User: The target is a flavodoxin family protein from Veillonella.

Target sequence: MDTKKNLTYIVIYSSVTGNTKQVAEAIADELPQGTPCVRAQDAPEDLSRYDVVCLGFWANQLQADALAQTVLTRIHNDKVALFMTCGVPPMMKHAKDTMSAAISLLPEGQTPIDTFICQGKVDPKVIALMYKKFPKGHPHGQSKERDERHKEGATHPDANDIALAKEFARRI

Starting minibinder: GEEDRKFLRDVFKEFGIKLSDEKFDKIVEIFSKGSPGKQFNILTFIVNGLSKDPNYFEEFLIEFQ

Predicted starting complex, target first:
Amino acid sequence: MDTKKNLTYIVIYSSVTGNTKQVAEAIADELPQGTPCVRAQDAPEDLSRYDVVCLGFWANQLQADALAQTVLTRIHNDKVALFMTCGVPPMMKHAKDTMSAAISLLPEGQTPIDTFICQGKVDPKVIALMYKKFPKGHPHGQSKERDERHKEGATHPDANDIALAKEFARRI
Amino acid sequence: GEEDRKFLRDVFKEFGIKLSDEKFDKIVEIFSKGSPGKQFNILTFIVNGLSKDPNYFEEFLIEFQ
């Protein structure tokens, strides 16, 4: 028997650029009607009323962002699901290492029932500022390789990423 | 440094960000000590957070201090 339709869920997300929020909203849309989808800043201190906590965060320097870390350490719920947006393709070692680091912050003995990683949009306005600070020829400045990478990131999350996020939501 | 301060002043002007001199000075301090990767993330926060809500300054400190 499938008992998932009687489970209570909360989706919690930490997002600055809106990438993680967009993915979180897609996930919540696939979960039972009335599932809260809240910012980490607005999440209840007491999460014990939920069967499943689904936490989303953005990758910052190979770790979950700092606000998400404060939530990770207190998820004692029966089921935890984690999702992440990052500036690199999700198959990259850096993306996998970041998710592993986030899992290590869960309470002792806690393991997520599923995880999801997708690439998020890199803001062209921020890229332009970085090129202004680091001119062409600088190790961190504009280059053909960096331009190609930024073009790829500018199109994510795309419709396929959102479809995969919804599949993730159906599994948890 | 002074170059980073001028750079960030121009960014704040471009995006219409109004913070006290004290808060701006703190951002310059944190930014100047950061690696290029940290500086990229700080600029993302400025452009997408502080430009929309100056109260994001407290969240900035949590993330980057």
């Amino acid at each position: 028997m499938d008992t998932k339709k009687n489970l209570t869920y909360i989706v919690i997300y930490s997002s600055v650029t809106g990438n993680t929020k967009q993915v979180a909203e897609a996930i919540a849309d696939e979960l039972p009607q009335g599932t809260p989808c809240v910012r980490a800043q607005d999440a209840p201190e007491d999460l014990s009323r939920y069967d499943v906590v689904c936490l989303g965060f953005w990758a910052n320097q190979l770790q979950a962002d700092a606000l998400a870390q404060t939530v990770l350490t207190r998820i004692h719920n029966d089921k935890v699901a984690l999702f992440m947006t990052c500036g690199v393709p999700p198959m990259m070692k850096h993306a996998k290492d970041t998710m592993s680091a986030a899992i290590s912050l869960l309470p002792e003995g806690q393991t997520p029932i599923d995880t999801f990683i997708c690439q998020g949009k890199v803001d062209p306005k921020v890229i332009a500022l970085m090129y202004k600070k680091f001119p062409k020829g600088h190790p961190h400045g504009q280059s053909k390789e960096r331009d190609e990478r930024h073009k790829e990131g500018a199109t994510h999350p795309d419709a396929n990423d959102i479809a995969l996020a919804k599949e993730f939501a159906r599994r948890i | 440094g002074e170059e980073d301060r001028k750079f960030l002043r121009d960014v704040f002007k471009e995006f219409g960000i109004k913070l006290s001199d004290e808060k701006f000075d703190k951002i310059v301090e944190i930014f100047s000590k950061g690696s290029p990767g940290k500086q990229f993330n700080i600029l993302t926060f400025i452009v997408n957070g502080l430009s929309k809500d100056p109260n994001y300054f407290e969240e900035f400190l949590i993330e980057f201090q």

Expert: Every structure and binding outcome here is a prediction from modeled complexes, not a measurement.

User: Binder Asp4, in the first helix, forms a salt bridge with target Lys133. If p.Asp4Tyr were adopted, would it be worth keeping?

Expert: No, predicted binding declines. Tyrosine rests against Lys133 but cannot pair with its charge, which probably explains the loss. Binder Phe15 gains contact with target Leu129, while binder Pro36 loses target Phe134.

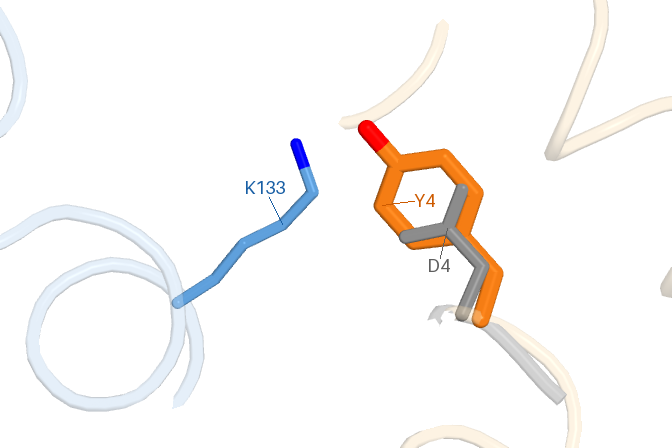
The p.Asp4Tyr substitution beside target Lys133, with the old side chain gray, the new one orange and target residues blue. These views use one predicted model apiece and draw its polar contacts as dashes; a bond that most other predictions lack is treated as absent in the text.

User: Binder Leu43, in the third helix, lies against target Leu129 and Met130. Is binding worse or better with p.Leu43Glu?

Expert: Far worse in the prediction, and no reliable binding arrangement emerges. Burying a negative charge against this hydrophobic stretch of target helix is likely costly.

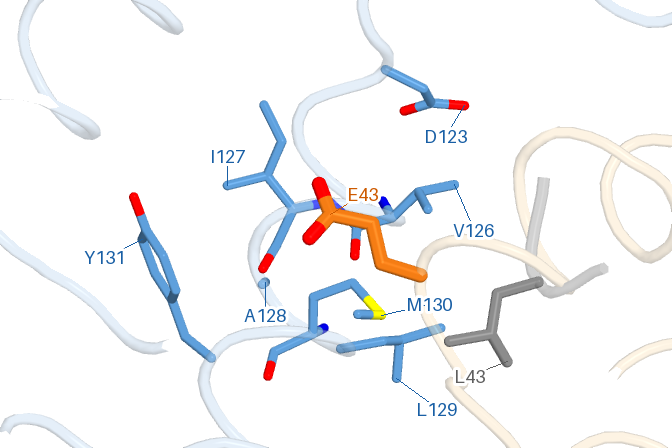
The p.Leu43Glu substitution overlaid on the parent's pose, near target Val126, Leu129 and Met130.

User: Binder Phe7 contacts target Leu129 and Lys133, and binder Val47 contacts target Val126. Does p.Phe7Tyr + p.Val47Thr enhance binding?

Expert: No, it sharply reduces predicted binding and leaves the pose uncertain. Both substitutions bring a hydroxyl to nonpolar contacts, but this variant cannot separate their effects.

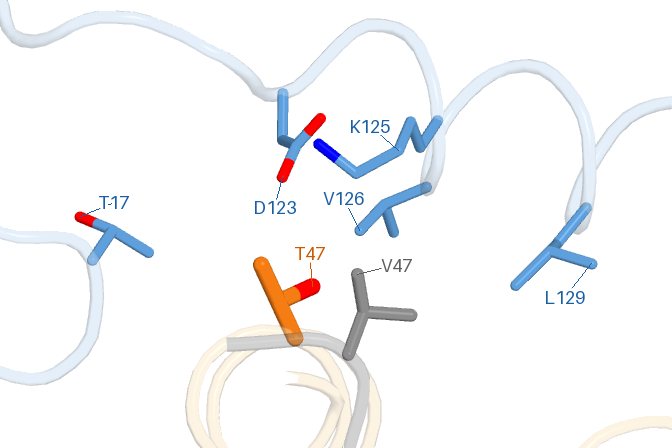
The p.Val47Thr substitution overlaid on the parent's pose, near target Lys125, Val126 and Leu129.

User: Binder Val11 sits against target Leu129. Would p.Val11Tyr be worth adopting?

Expert: Not especially; computed binding barely changes. Tyrosine still meets Leu129, while binder Phe15 loses target Lys125. This parent seems to accommodate the ring without profiting from it.

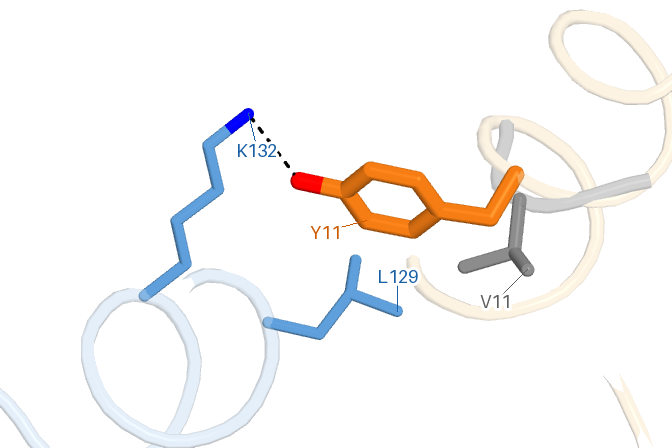
The p.Val11Tyr substitution with target Leu129 and Lys132.

User: Binder Glu14 only grazes target Leu129. Is binding worse or better with p.Glu14Gly?

Expert: Neither; the prediction is about the same. Glycine makes no consistent target contact, so the glutamate apparently contributes little in this parent.

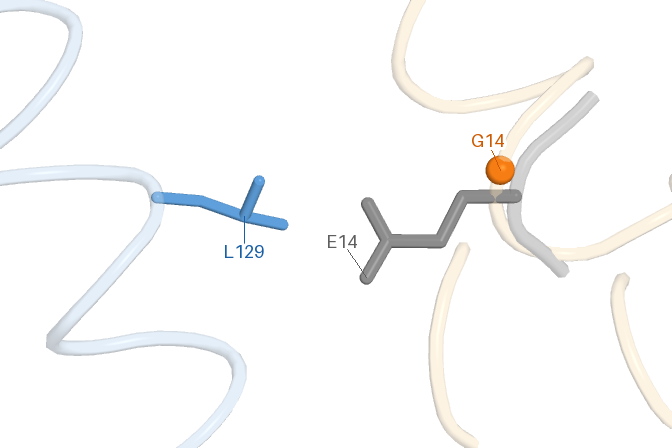
The p.Glu14Gly substitution near target Leu129.

User: Binder Phe45 touches target Val16. Binder Glu63, in the fourth helix, lies against target Trp58, Asp65 and Ala66, hydrogen bonding to Asn60 and the Ala66 backbone. Does p.Phe45Trp + p.Glu63Arg enhance binding?

Expert: No, it reduces predicted binding, and the model finds no convincing pose. Arginine might seem suited to target Asp65, but either enlarged side chain could crowd the interface. Neither can be blamed individually.

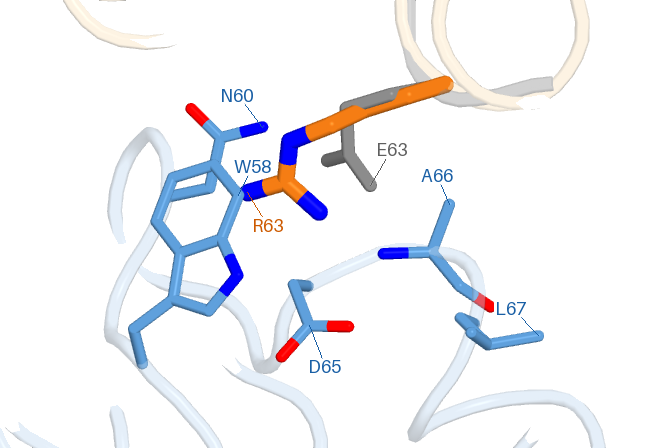
The p.Glu63Arg substitution overlaid on the parent's pose, near target Trp58, Asn60 and Asp65.

User: Binder Ile62 brushes target Ala66. Would p.Ile62Val be worth keeping?

Expert: Not especially; expected binding hardly moves. Valine makes the same faint contact, suggesting that the missing carbon does little here.

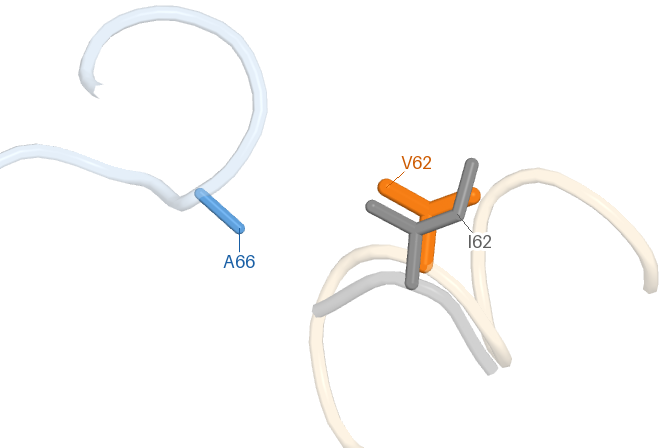
The p.Ile62Val substitution beside target Ala66.

User: Binder Gln39, in the third helix, makes only light contact with target Met130, Lys133 and Phe134. Is binding worse or better with p.Gln39Phe?

Expert: Better, the model predicts, and this variant becomes the parent. Phenylalanine settles against those same residues. Methionine, an aromatic ring and lysine's hydrocarbon stem offer a largely nonpolar surface, which the new ring probably covers better than a polar amide does.

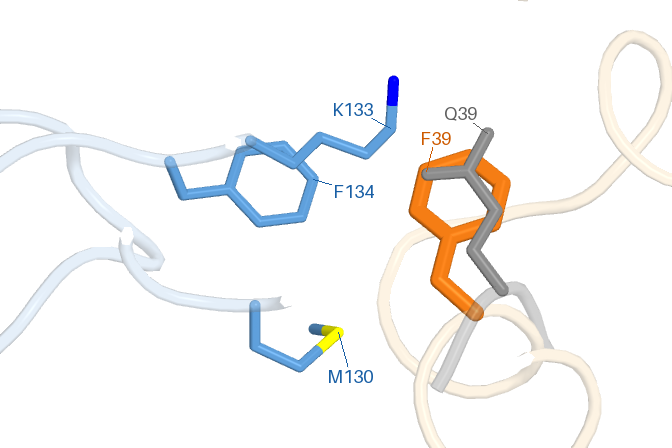
The p.Gln39Phe substitution with target Met130, Lys133 and Phe134.

User: Binder Glu63 now also hydrogen bonds to the backbone of target Leu67, and its charge remains close to target Asp65. Does p.Glu63Gln enhance binding?

Expert: Yes, it enhances predicted binding and is carried forward. Glutamine stays against target Trp58, Asp65 and Ala66. It loses the Leu67 bond, but keeps the one to the Ala66 backbone, has a backbone hydrogen bond with Asn60, and gains a hydrogen bond to Asp65. The likely benefit is that a neutral side chain of similar shape ends the repulsion between negative charges.

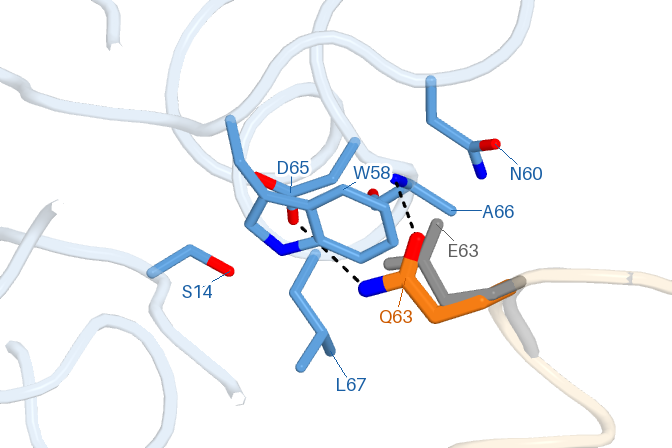
The p.Glu63Gln substitution among target Trp58, Asn60, Asp65 and Ala66.

User: In the binder's third helix, Lys38 leans on target Gln61 and Gly49 scarcely reaches target Val16. Would p.Lys38Gln + p.Gly49Lys be worth keeping?

Expert: Yes, predicted binding improves, and both substitutions join the parent. Gln38 keeps the contact with target Gln61 and adds a hydrogen bond to it. Lys49 lies along target Val16 and hydrogen bonds to the Ser15 backbone, while binder Ile62 closes onto target Ala66. Better engagement of these target loops may explain the gain, and replacing glycine could steady the helix, but neither substitution can take sole credit.

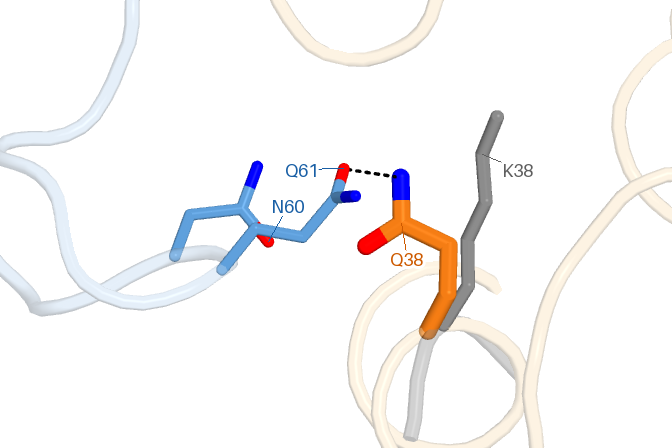
The p.Lys38Gln substitution near target Asn60 and Gln61.

User: Binder Ile62 now rests on target Ala66 and Leu67. Is binding worse or better with p.Ile62Glu?

Expert: Worse, as modeled. Glutamate retains only Leu67, and binder Gln63 gains contact with Leu67 but loses its backbone hydrogen bond with target Asn60. A charge probably suits this nonpolar patch poorly.

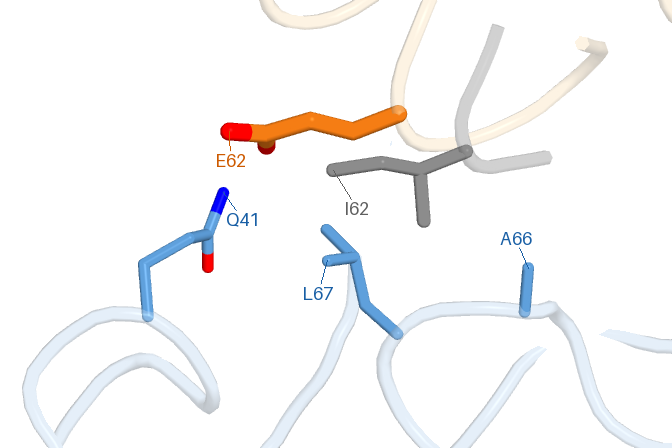
The p.Ile62Glu substitution with target Gln41, Ala66 and Leu67.

User: Binder Thr44 lightly touches target Val16, Thr17 and Val126. Does p.Thr44Ser enhance binding?

Expert: No, predicted binding is essentially unaltered. Serine nestles against Val126, and threonine's methyl group appears dispensable.

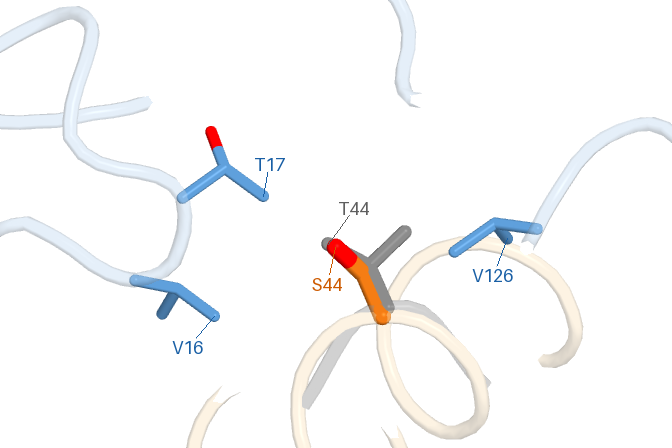
The p.Thr44Ser substitution with target Val16, Thr17 and Val126.

User: Binder Gln63 has hydrogen bonds with target Asn60, Asp65 and Ala66, and lies against Trp58. Would p.Gln63Phe be worth adopting?

Expert: Not especially; computed binding barely changes, so glutamine stays. Phenylalanine gives up those bonds and contacts target Val16, Trp58, Asp65 and Leu67. Binder Lys49 loses its bond to target Ser15, and binder Ile62 loses target Ala66. Broader nonpolar contact may offset the losses, and like glutamine, the ring puts no negative charge beside Asp65.

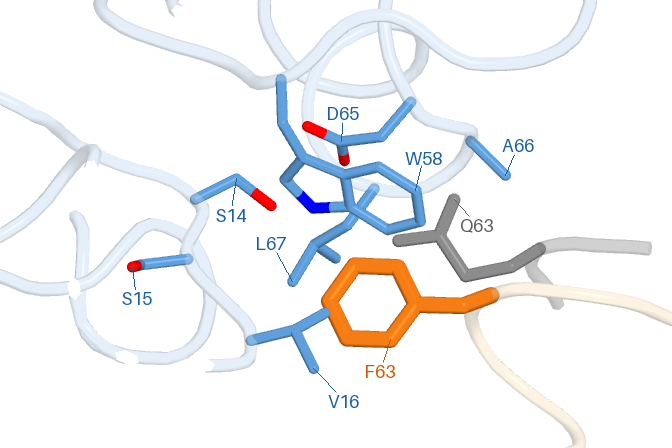
The p.Gln63Phe substitution with target Val16, Trp58, Asp65 and Leu67.

User: With binder Ile62 against both target Ala66 and Leu67 in this parent, is binding worse or better with p.Ile62Val?

Expert: Neither; it is again predicted to be about the same. Valine keeps only Leu67, as glutamate does. That suggests glutamate's trouble is its chemistry more than the lost Ala66 contact.

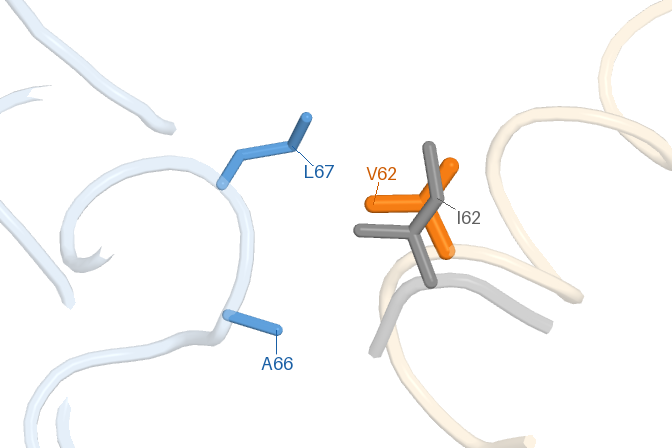
The p.Ile62Val substitution beside target Ala66 and Leu67.

User: Binder Asp4 still pairs with target Lys133, and binder Leu43 contacts target Leu129 and Met130. Does p.Asp4Gln + p.Leu43Ile enhance binding?

Expert: No, it greatly reduces predicted binding. Gln4 hardly reaches Lys133, and Ile43 contacts Val126 and Leu129, leaving Met130. Binder Phe7, Pro36 and Phe39 lose target Lys132, Phe134 and Met130, respectively. Both the missing salt bridge and isoleucine's different branching could loosen the grip on this target helix, though their shares are unknown.

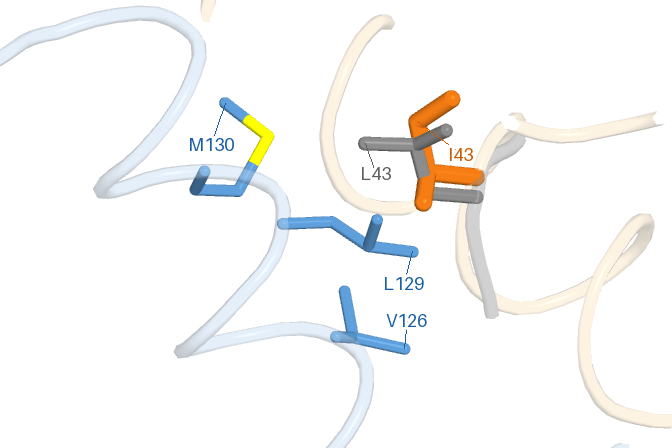
The p.Leu43Ile substitution with target Val126, Leu129 and Met130.

User: Binder Thr44 still only skims target Val16, Thr17 and Val126. Would p.Thr44Met be worth keeping?

Expert: No, expected binding declines. Methionine presses against target Thr17, Asp123 and Val126, while binder Ile62 loses target Ala66. Since serine is tolerated, the space probably suits a small residue, and added contact may amount to crowding.

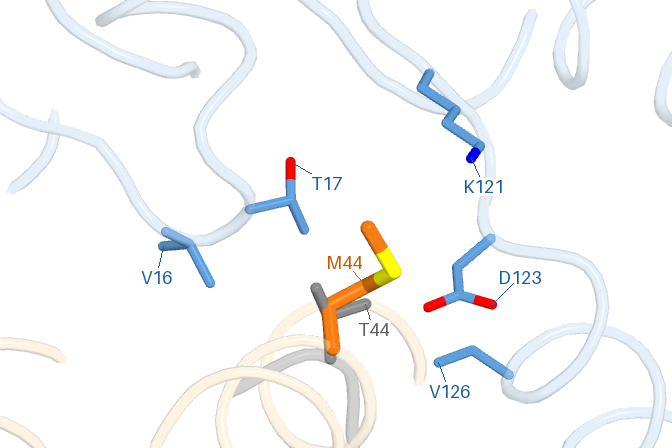
The p.Thr44Met substitution with target Thr17, Asp123 and Val126.

User: Binder Val11 remains against target Leu129. Is binding worse or better with p.Val11Tyr in the current parent?

Expert: Far worse, by prediction, although it is neutral in the starting design. Tyrosine still contacts Leu129, and binder Asn48 gains target Val16. However, binder Glu14 loses the salt bridge it has with target Lys132 in this parent, and binder Ile62 loses target Ala66. Perhaps this interface has less freedom to adjust to a large ring, but the contacts do not fully explain so large a drop.

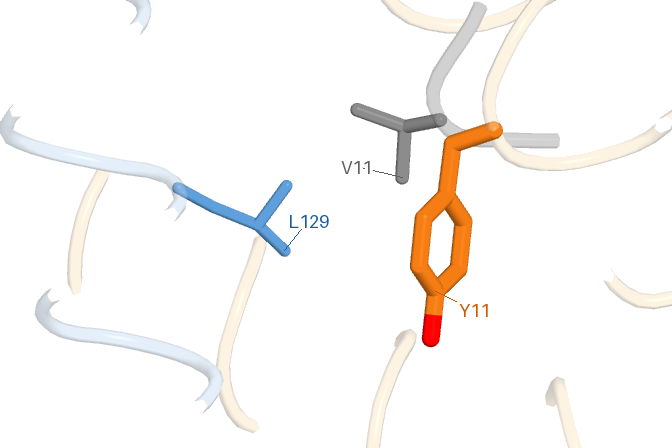
The p.Val11Tyr substitution beside target Leu129.

User: Binder Phe7 now lies against target Leu129, Lys132 and Lys133. Does p.Phe7Tyr alone enhance binding?

Expert: No, modeled binding is about level. Tyrosine stays against the lysines and hydrogen bonds to the Leu129 backbone, while binder Ile62 loses target Ala66. This tolerance points toward p.Val47Thr as the problem in the earlier pair, although the parents differ.

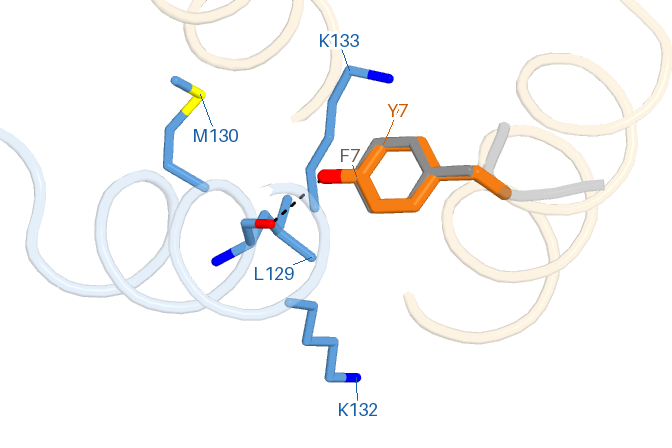
The p.Phe7Tyr substitution with target Leu129, Lys132 and Lys133.

User: Binder Gln38 hydrogen bonds to target Gln61, and binder Phe64 rests on target Trp58. Would p.Gln38Met + p.Phe64Leu be worth keeping?

Expert: No, predicted binding declines steeply. Met38 touches Gln61 without the hydrogen bond, and Leu64 scarcely reaches Trp58. Binder Lys49 switches its hydrogen bond from the backbone of target Ser15 to that of Val16. Binder Gln63 gains Val16 but loses its bond with target Asn60, and binder Ile62 loses target Ala66. The lost amide, the lost aromatic contact or both could be responsible.

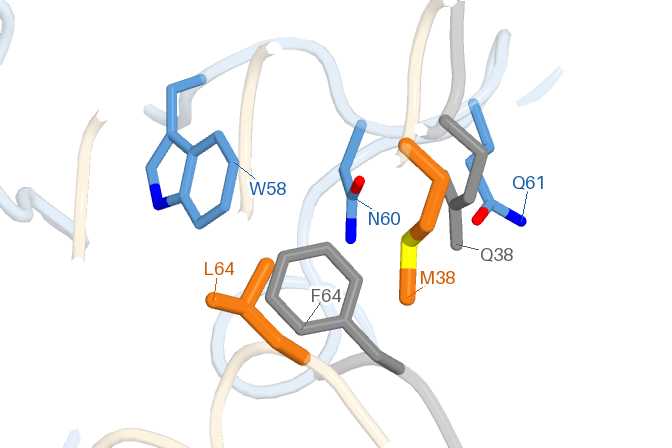
The p.Gln38Met + p.Phe64Leu substitutions with target Trp58, Asn60 and Gln61.

User: Which design comes out best overall, and what does this target want from a binder?

Expert: The best carries p.Lys38Gln + p.Gln39Phe + p.Gly49Lys + p.Glu63Gln. It is predicted to bind far better than the starting design, with a confidently modeled interface.

Final sequence: GEEDRKFLRDVFKEFGIKLSDEKFDKIVEIFSKGSPGQFFNILTFIVNKLSKDPNYFEEFLIQFQ

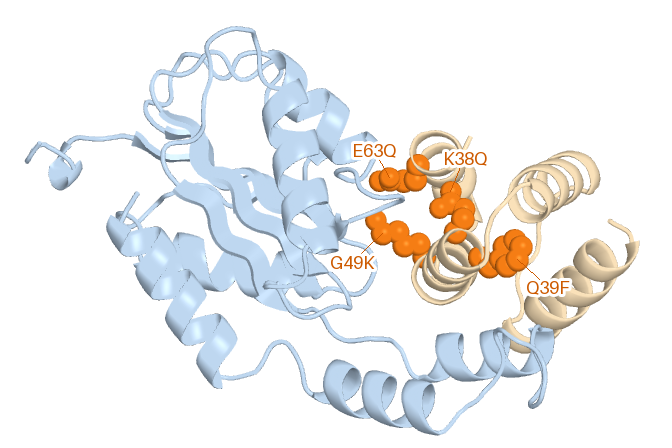
The final complex, with the target pale blue, the binder pale orange and side chains that differ from the start as orange spheres.

The predictions favor nonpolar coverage of the target surface from Val126 to Phe134. The binder supplies it through an aromatic ring at 39, leucine at 43, Phe40, Val47, a compact Val11, and phenylalanine or tyrosine at 7. At the edge, they favor keeping binder Asp4 paired with target Lys133.

Around target Trp58 to Leu67, they favor an uncharged binder residue at 63, either glutamine or phenylalanine, and isoleucine or valine at 62. They also favor binder Gln38 by target Gln61, Lys49 by target Ser15 and Val16, and Phe64 on target Trp58, though that evidence comes from paired substitutions. Binder position 44 does best small, as threonine or serine.

The predictions argue against negative charge at binder positions 43, 62 and 63, and against bulk at 44 or, in the improved design, at 11. They also suggest caution with polarity at 47 and with reshaping Leu43, each seen only alongside another substitution.